Reshaping a nanobody against Ref, a RecA-dependent nuclease

The target was the RecA-dependent recombination enhancement nuclease from Pseudomonadota: MSKAARNHMDKVAQLPCVICLYKLGVETRPVHVHHDTVPADDFAVAALCPEHHQGSTGVHGLHRRAFKAMWRLTDTDLLAMTNRAIAEGR

The starting binder was a nanobody, numbered here sequentially along its chain: QVQLVESGGGLVQAGGSLRLSCAASGRTPSTWFTAWFRQAPGKEREFVAAVFVFEEPNYADSVKGRFTISRDNAKNTVFLQMNSLKPEDTAVYYCAAVVFYRTSGGASVEMYWGQGTQVTVSS

The two are predicted to dock like this:
Amino acid sequence: MSKAARNHMDKVAQLPCVICLYKLGVETRPVHVHHDTVPADDFAVAALCPEHHQGSTGVHGLHRRAFKAMWRLTDTDLLAMTNRAIAEGR
Amino acid sequence: QVQLVESGGGLVQAGGSLRLSCAASGRTPSTWFTAWFRQAPGKEREFVAAVFVFEEPNYADSVKGRFTISRDNAKNTVFLQMNSLKPEDTAVYYCAAVVFYRTSGGASVEMYWGQGTQVTVSS
Repeated sequence: MSKAARNHMDKVAQLPCVICLYKLGVETRPVHVHHDTVPADDFAVAALCPEHHQGSTGVHGLHRRAFKAMWRLTDTDLLAMTNRAIAEGR
Repeated sequence: QVQLVESGGGLVQAGGSLRLSCAASGRTPSTWFTAWFRQAPGKEREFVAAVFVFEEPNYADSVKGRFTISRDNAKNTVFLQMNSLKPEDTAVYYCAAVVFYRTSGGASVEMYWGQGTQVTVSS
């Protein structure tokens, strides 16, 4: 993992969960750094709280179709929300 | 410390209606009710409907126009009005809720699931 990638993932780890922030209107910390692509890319990561990462309504806890239907979020949306949180100084 | 209790299920003929309720009990001052799911025997749990803070409710394609989700935040209760029921709607219906806990370092989020209520639609 490059120094740039580690710095990026460390920054993402300090963000609030982007689902909580942009869908539920609350800031929750700490987050897991979720790799969003296959194959994994250390720059393609999203900030997700334990519930939205691994919990029963999260990206790994729900069937992919159910997650997308419930949250109206794609993998691209999670990356964009994470980048938005960075840009907004969150 | 949160319990979700679904009610309103039962047996109904095709074309009929049912109204499901999901109420939070216990110490839940900051609970938001977000979704209904359902699971038929031998199938995966599937999304039915969700209500969000900043967006219009979302529905699975199979229930759009027939089901309506709503919430009463004062009563910590979420409802699912089910009209024009079909045999393929037969399932155990579960509610899921977001619970917020304040912590010394901020807030945390947990999801809770009810035990389910059976809906059976006969032809």

The site ran across helices and loops. The binder's CDR2 lay against target K23 to G25 and R72, while CDR3 reached C20, V26, T28, E51 and T57. Framework residues F37 and F47 covered target M70 and its neighbours. Every structure and binding change that follows was computed, and nothing was measured at the bench.

We began with F54L+E56D in CDR2, where F54 rested on target G25 and E56 hydrogen-bonded to the backbone of target R72. Following these replacements, predicted binding was about as good as at the start. L54 only grazed the target and D56 made no lasting contact, so neither original contact seemed essential.

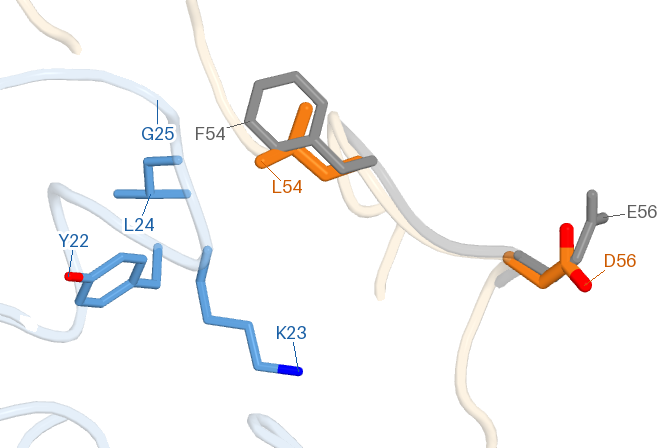
F54L+E56D near target Y22 to G25, with old side chains gray, new ones orange and target residues blue. Each close-up shows one of several predicted models, with close polar atoms joined by dashes; the text counts only contacts that most of the models share.

Next came W32R+A107S. In CDR1, W32 had no stable contact, and in CDR3, A107 brushed target E27 to R29. With both in place, modelled engagement matched the running best. R32 reached target L24 and V26, and S107 bonded to the backbone of E27 and R29, but three packing contacts disappeared elsewhere, perhaps cancelling any gain.

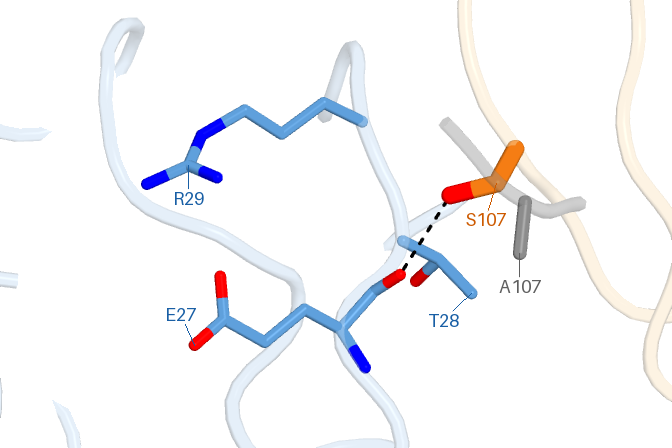
A107S beside target E27, T28 and R29.

W32R+F100Y paired the same arginine with a replacement of CDR3's F100, which lay on target L24 and V26. The model left affinity about where it was. R32 settled on both residues while Y100 kept only V26, apparently an even trade.

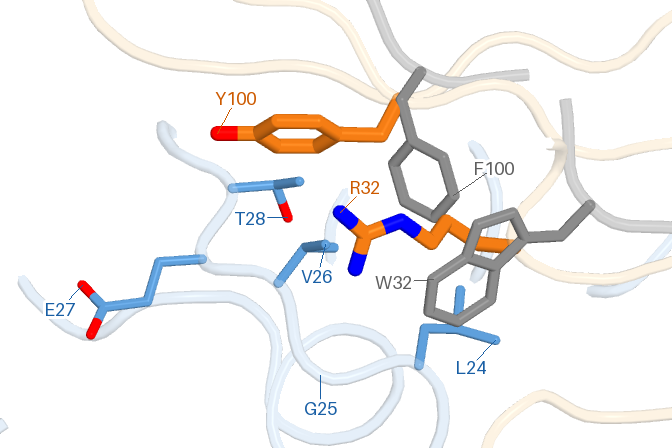
W32R+F100Y along target L24 to T28.

A107N+V109T replaced the loosely touching alanine and a CDR3 valine that sat against target C20 and T28. What did that do? It kept predicted affinity essentially unchanged. N107 gained packing on target V26 and T28 and backbone bonds to E27 and R29, while T109 let go of C20. The two effects may have offset each other.

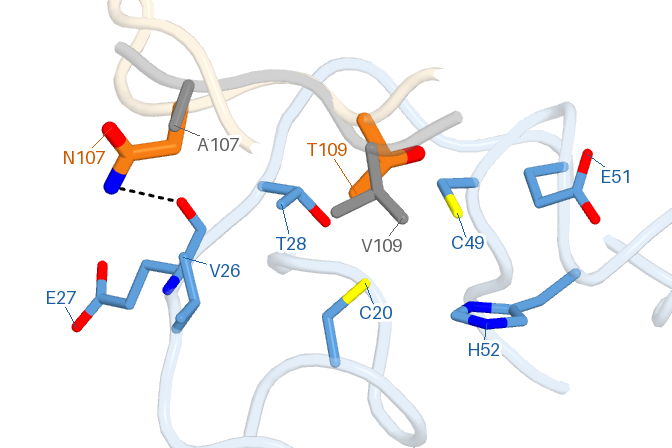
A107N+V109T among target C20, V26, E27, T28 and E51.

M111A shortened a CDR3 methionine that leaned on target E51 and T57. The computed verdict was an improvement, and this variant became the running best. A111 hardly reached the target, but binder V98 now met T57. Removing a bulky side chain from this polar patch probably let the loop settle closer.

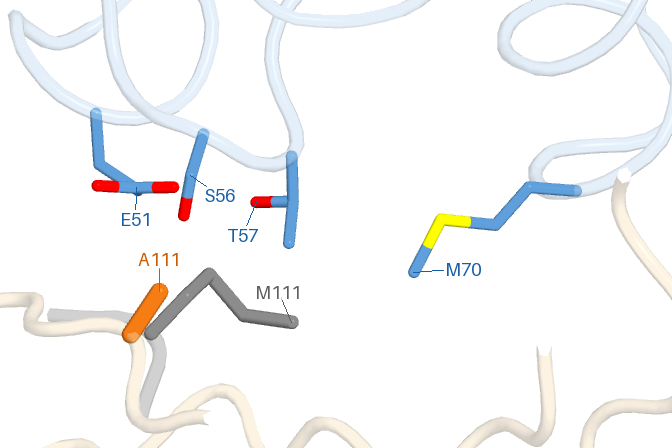
M111A near target E51, S56, T57 and M70.

On that background came F52L+V98N. In CDR2, F52 by now only skimmed target K23 and M70 to R72, while V98 touched T57. Following this pair, the target was predicted to be bound far better, and both replacements were carried forward. N98 hydrogen-bonded to target H52 and T57, as an amide can and a valine side chain cannot. L52 made little contact, though binder V53 and F54 gained packing on target Y22 to L24. The new bonds were a plausible cause, but neither replacement was tested alone.

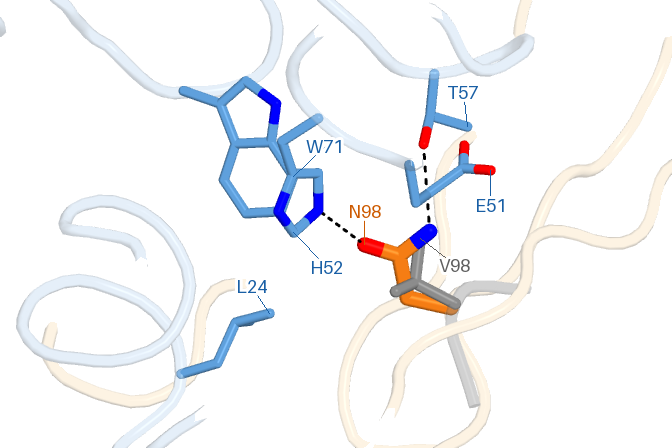
V98N among target E51, H52, T57 and W71.

L52F+F54Y then altered the leucine grazing target M70 and R72 and the phenylalanine spanning Y22 to G25. With these in place, modelled engagement stayed level with the running best. F52 met target W71, Y54 retained only G25, and binder E55 lost its salt bridge to R72. Since restoring F52 showed no clear cost, N98 looked the likelier source of the earlier gain.

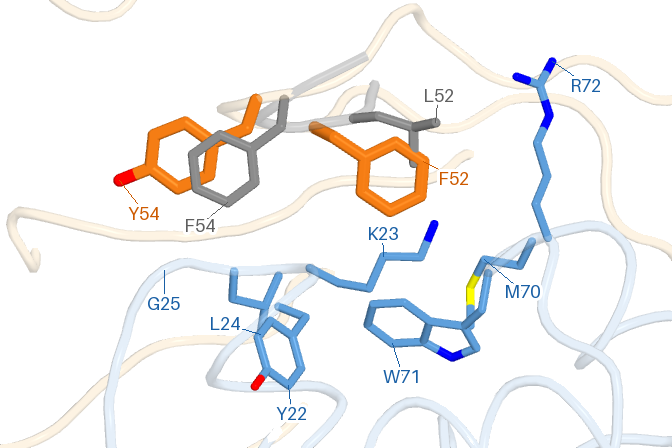
L52F+F54Y near target Y22 to G25 and M70 to R72.

F33I+F54L removed two rings, CDR1's F33 from target L24, M70 and W71, and F54 from Y22 to G25. The model suggested no real shift in affinity. I33 held only L24, while L54 still covered K23 to G25, so smaller hydrophobic side chains apparently sufficed.

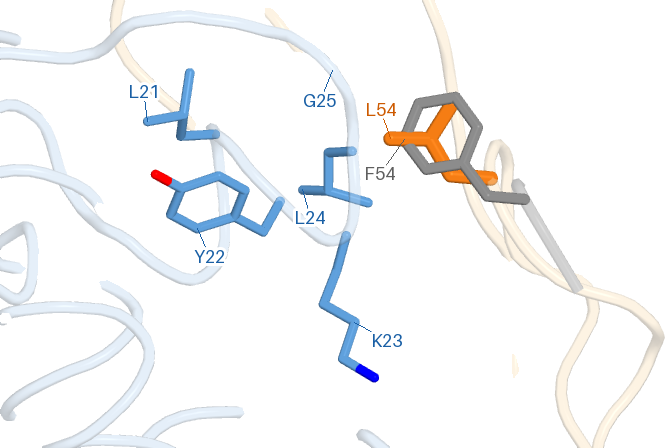
F54L against target L21 to G25.

V53E+S108D placed acids where V53 had rested on target L24 and S108 had brushed T28. The effect on predicted affinity was negligible. Both new side chains stayed at the fringe of the interface, where water could presumably accommodate their charges.

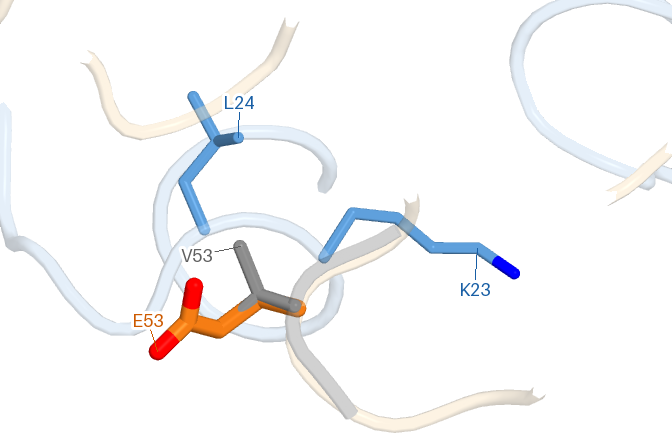
V53E beside target K23 and L24.

F54N+F100I replaced the ring on target Y22 to G25 and another lying on V26. The computed result was a tie with the running best. I100 kept V26, whereas N54 had no steady partner, suggesting that the broad contact at binder position 54 contributed little.

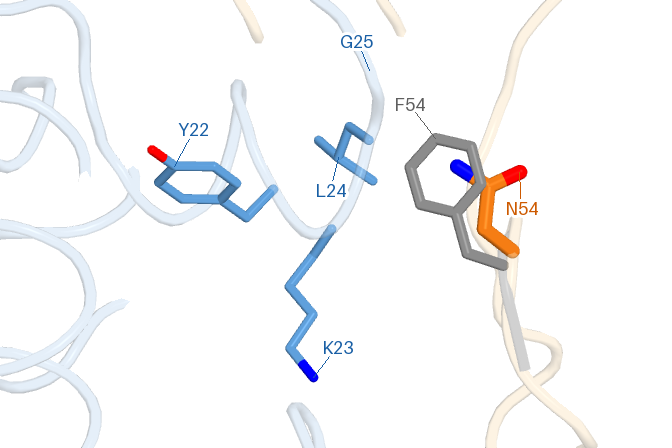
F54N near target Y22 to G25.

V109K changed a valine now nestled against target C20 and E51. Following this replacement, the target was predicted to be bound far worse, and the valine stayed. K109 touched C20, E51 and H52 but formed no salt bridge with the glutamate. Binder A111 and W113 lost target T57, though they had also done so harmlessly in L52F+F54Y. More likely, a long, charged side chain fitted poorly in a space that had accepted valine and threonine.

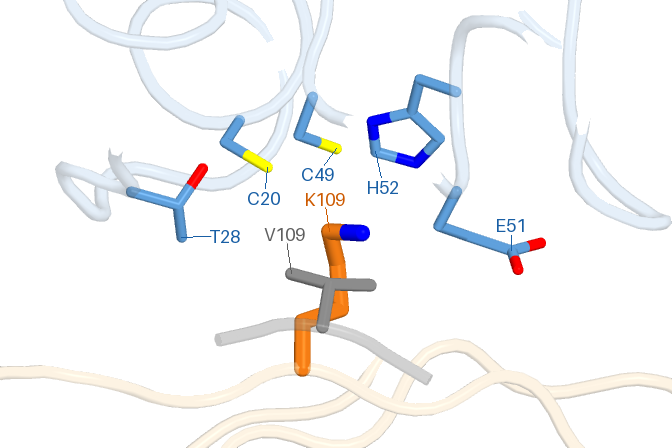
V109K among target C20, T28, C49, E51 and H52.

F33Y+F54I revisited the rings on target L24, M70 and W71 and on Y22 to G25. With this pair in place, predicted engagement was comparable to the running best. Y33 kept just L24, and I54 covered Y22 to L24, so both positions again appeared forgiving.

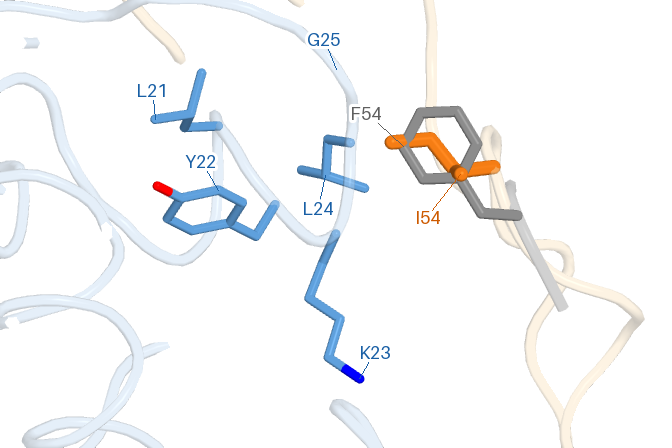
F54I alongside target L21 to G25.

In A107N+E110K, the alanine had a backbone-to-backbone bond with target E27, and the neighbouring CDR3 glutamate had no consistent contact. The model put affinity higher than before, making this the running best. N107 bonded to the E27 backbone and packed on T28, and binder A50 gained target M70. K110 found no stable partner, although the charge reversal might have acted at a distance. Because A107N had brought no gain alongside V109T, the credit could not be assigned to either replacement.

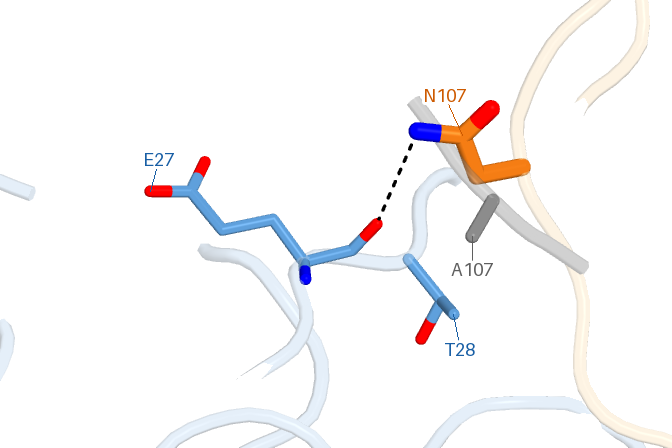
A107N beside target E27 and T28.

F100Y, this time alone, added a hydroxyl to the ring lying on target V26 and T28. That left predicted affinity much the same. Y100 preserved both contacts, so the hydroxyl seemed to offer little. Binder N107 lost its contacts with E27 and T28 without evident penalty, casting doubt on their importance.

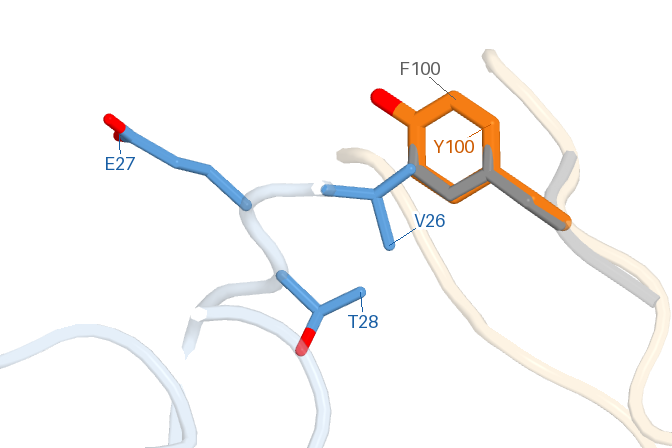
F100Y over target V26, E27 and T28.

F33R+E56W replaced the ring against target L24, M70 and W71 and the glutamate bonded to the backbone of R72. The computed outcome was a large regression from the running best. The model could not place this binder with confidence, so its contacts could not be read. An arginine in a hydrophobic patch might have been responsible, as might a bulky tryptophan beside R72.

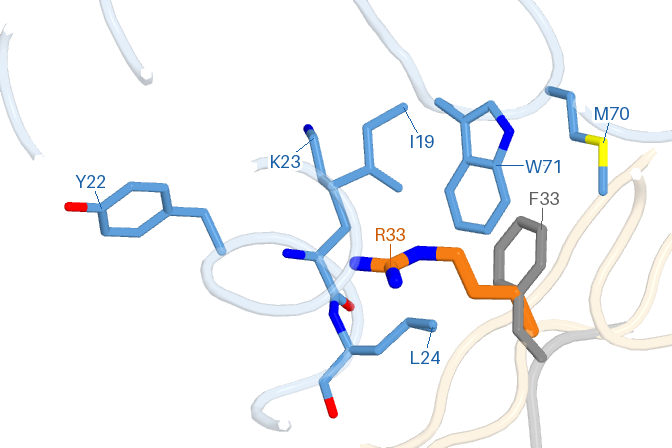
F33R, with the variant overlaid on the earlier design's pose, near target K23, L24, M70 and W71.

F33L+F100Y changed the rings contacting target L24, M70 and W71, and V26 and T28. Following these replacements, predicted binding roughly equalled the running best. L33 made no lasting contact, but binder W32 moved onto L24 and V26, perhaps compensating, while Y100 held V26 and T28.

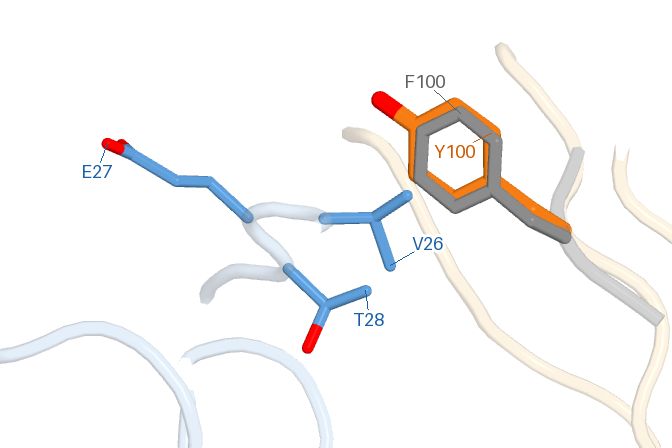
F100Y next to target V26, E27 and T28.

The best design overall carried F52L+V98N+A107N+E110K+M111A. It had a confidently modelled interface and was predicted to bind far better than the start: QVQLVESGGGLVQAGGSLRLSCAASGRTPSTWFTAWFRQAPGKEREFVAAVLVFEEPNYADSVKGRFTISRDNAKNTVFLQMNSLKPEDTAVYYCAANVFYRTSGGNSVKAYWGQGTQVTVSS

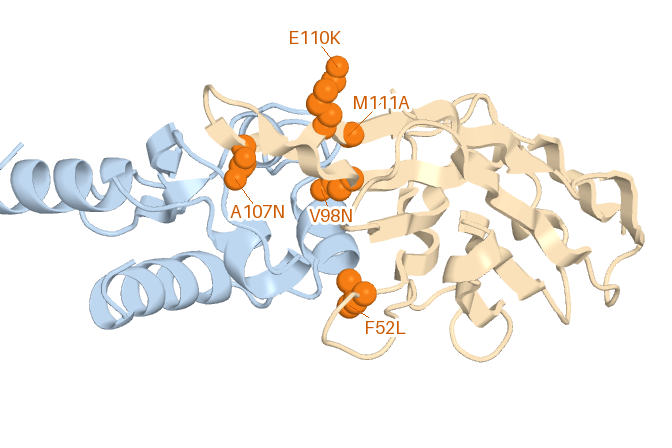
The final complex, with the target pale blue, the binder pale orange and side chains differing from the start as orange spheres.

So what did this target want? The predictions favored a compact CDR3, with small A111 near target E51, the polar amide of N98 bonding to H52 and T57, and a short, uncharged side chain at binder 109. They also favored N107 with K110, as a pair. Around that loop, binder F37 and F47 covered target M70, W113 met S56 and T57, E55 paired with K23 and R72, and N58 bonded to the backbone of A69, though none of these was varied. Binder position 100 accepted aromatic or aliphatic groups against V26, position 33 tolerated several uncharged, largely hydrophobic side chains, and position 54 was more permissive still. The predictions argued against methionine at 111, lysine at 109, and arginine at 33 combined with tryptophan at 56.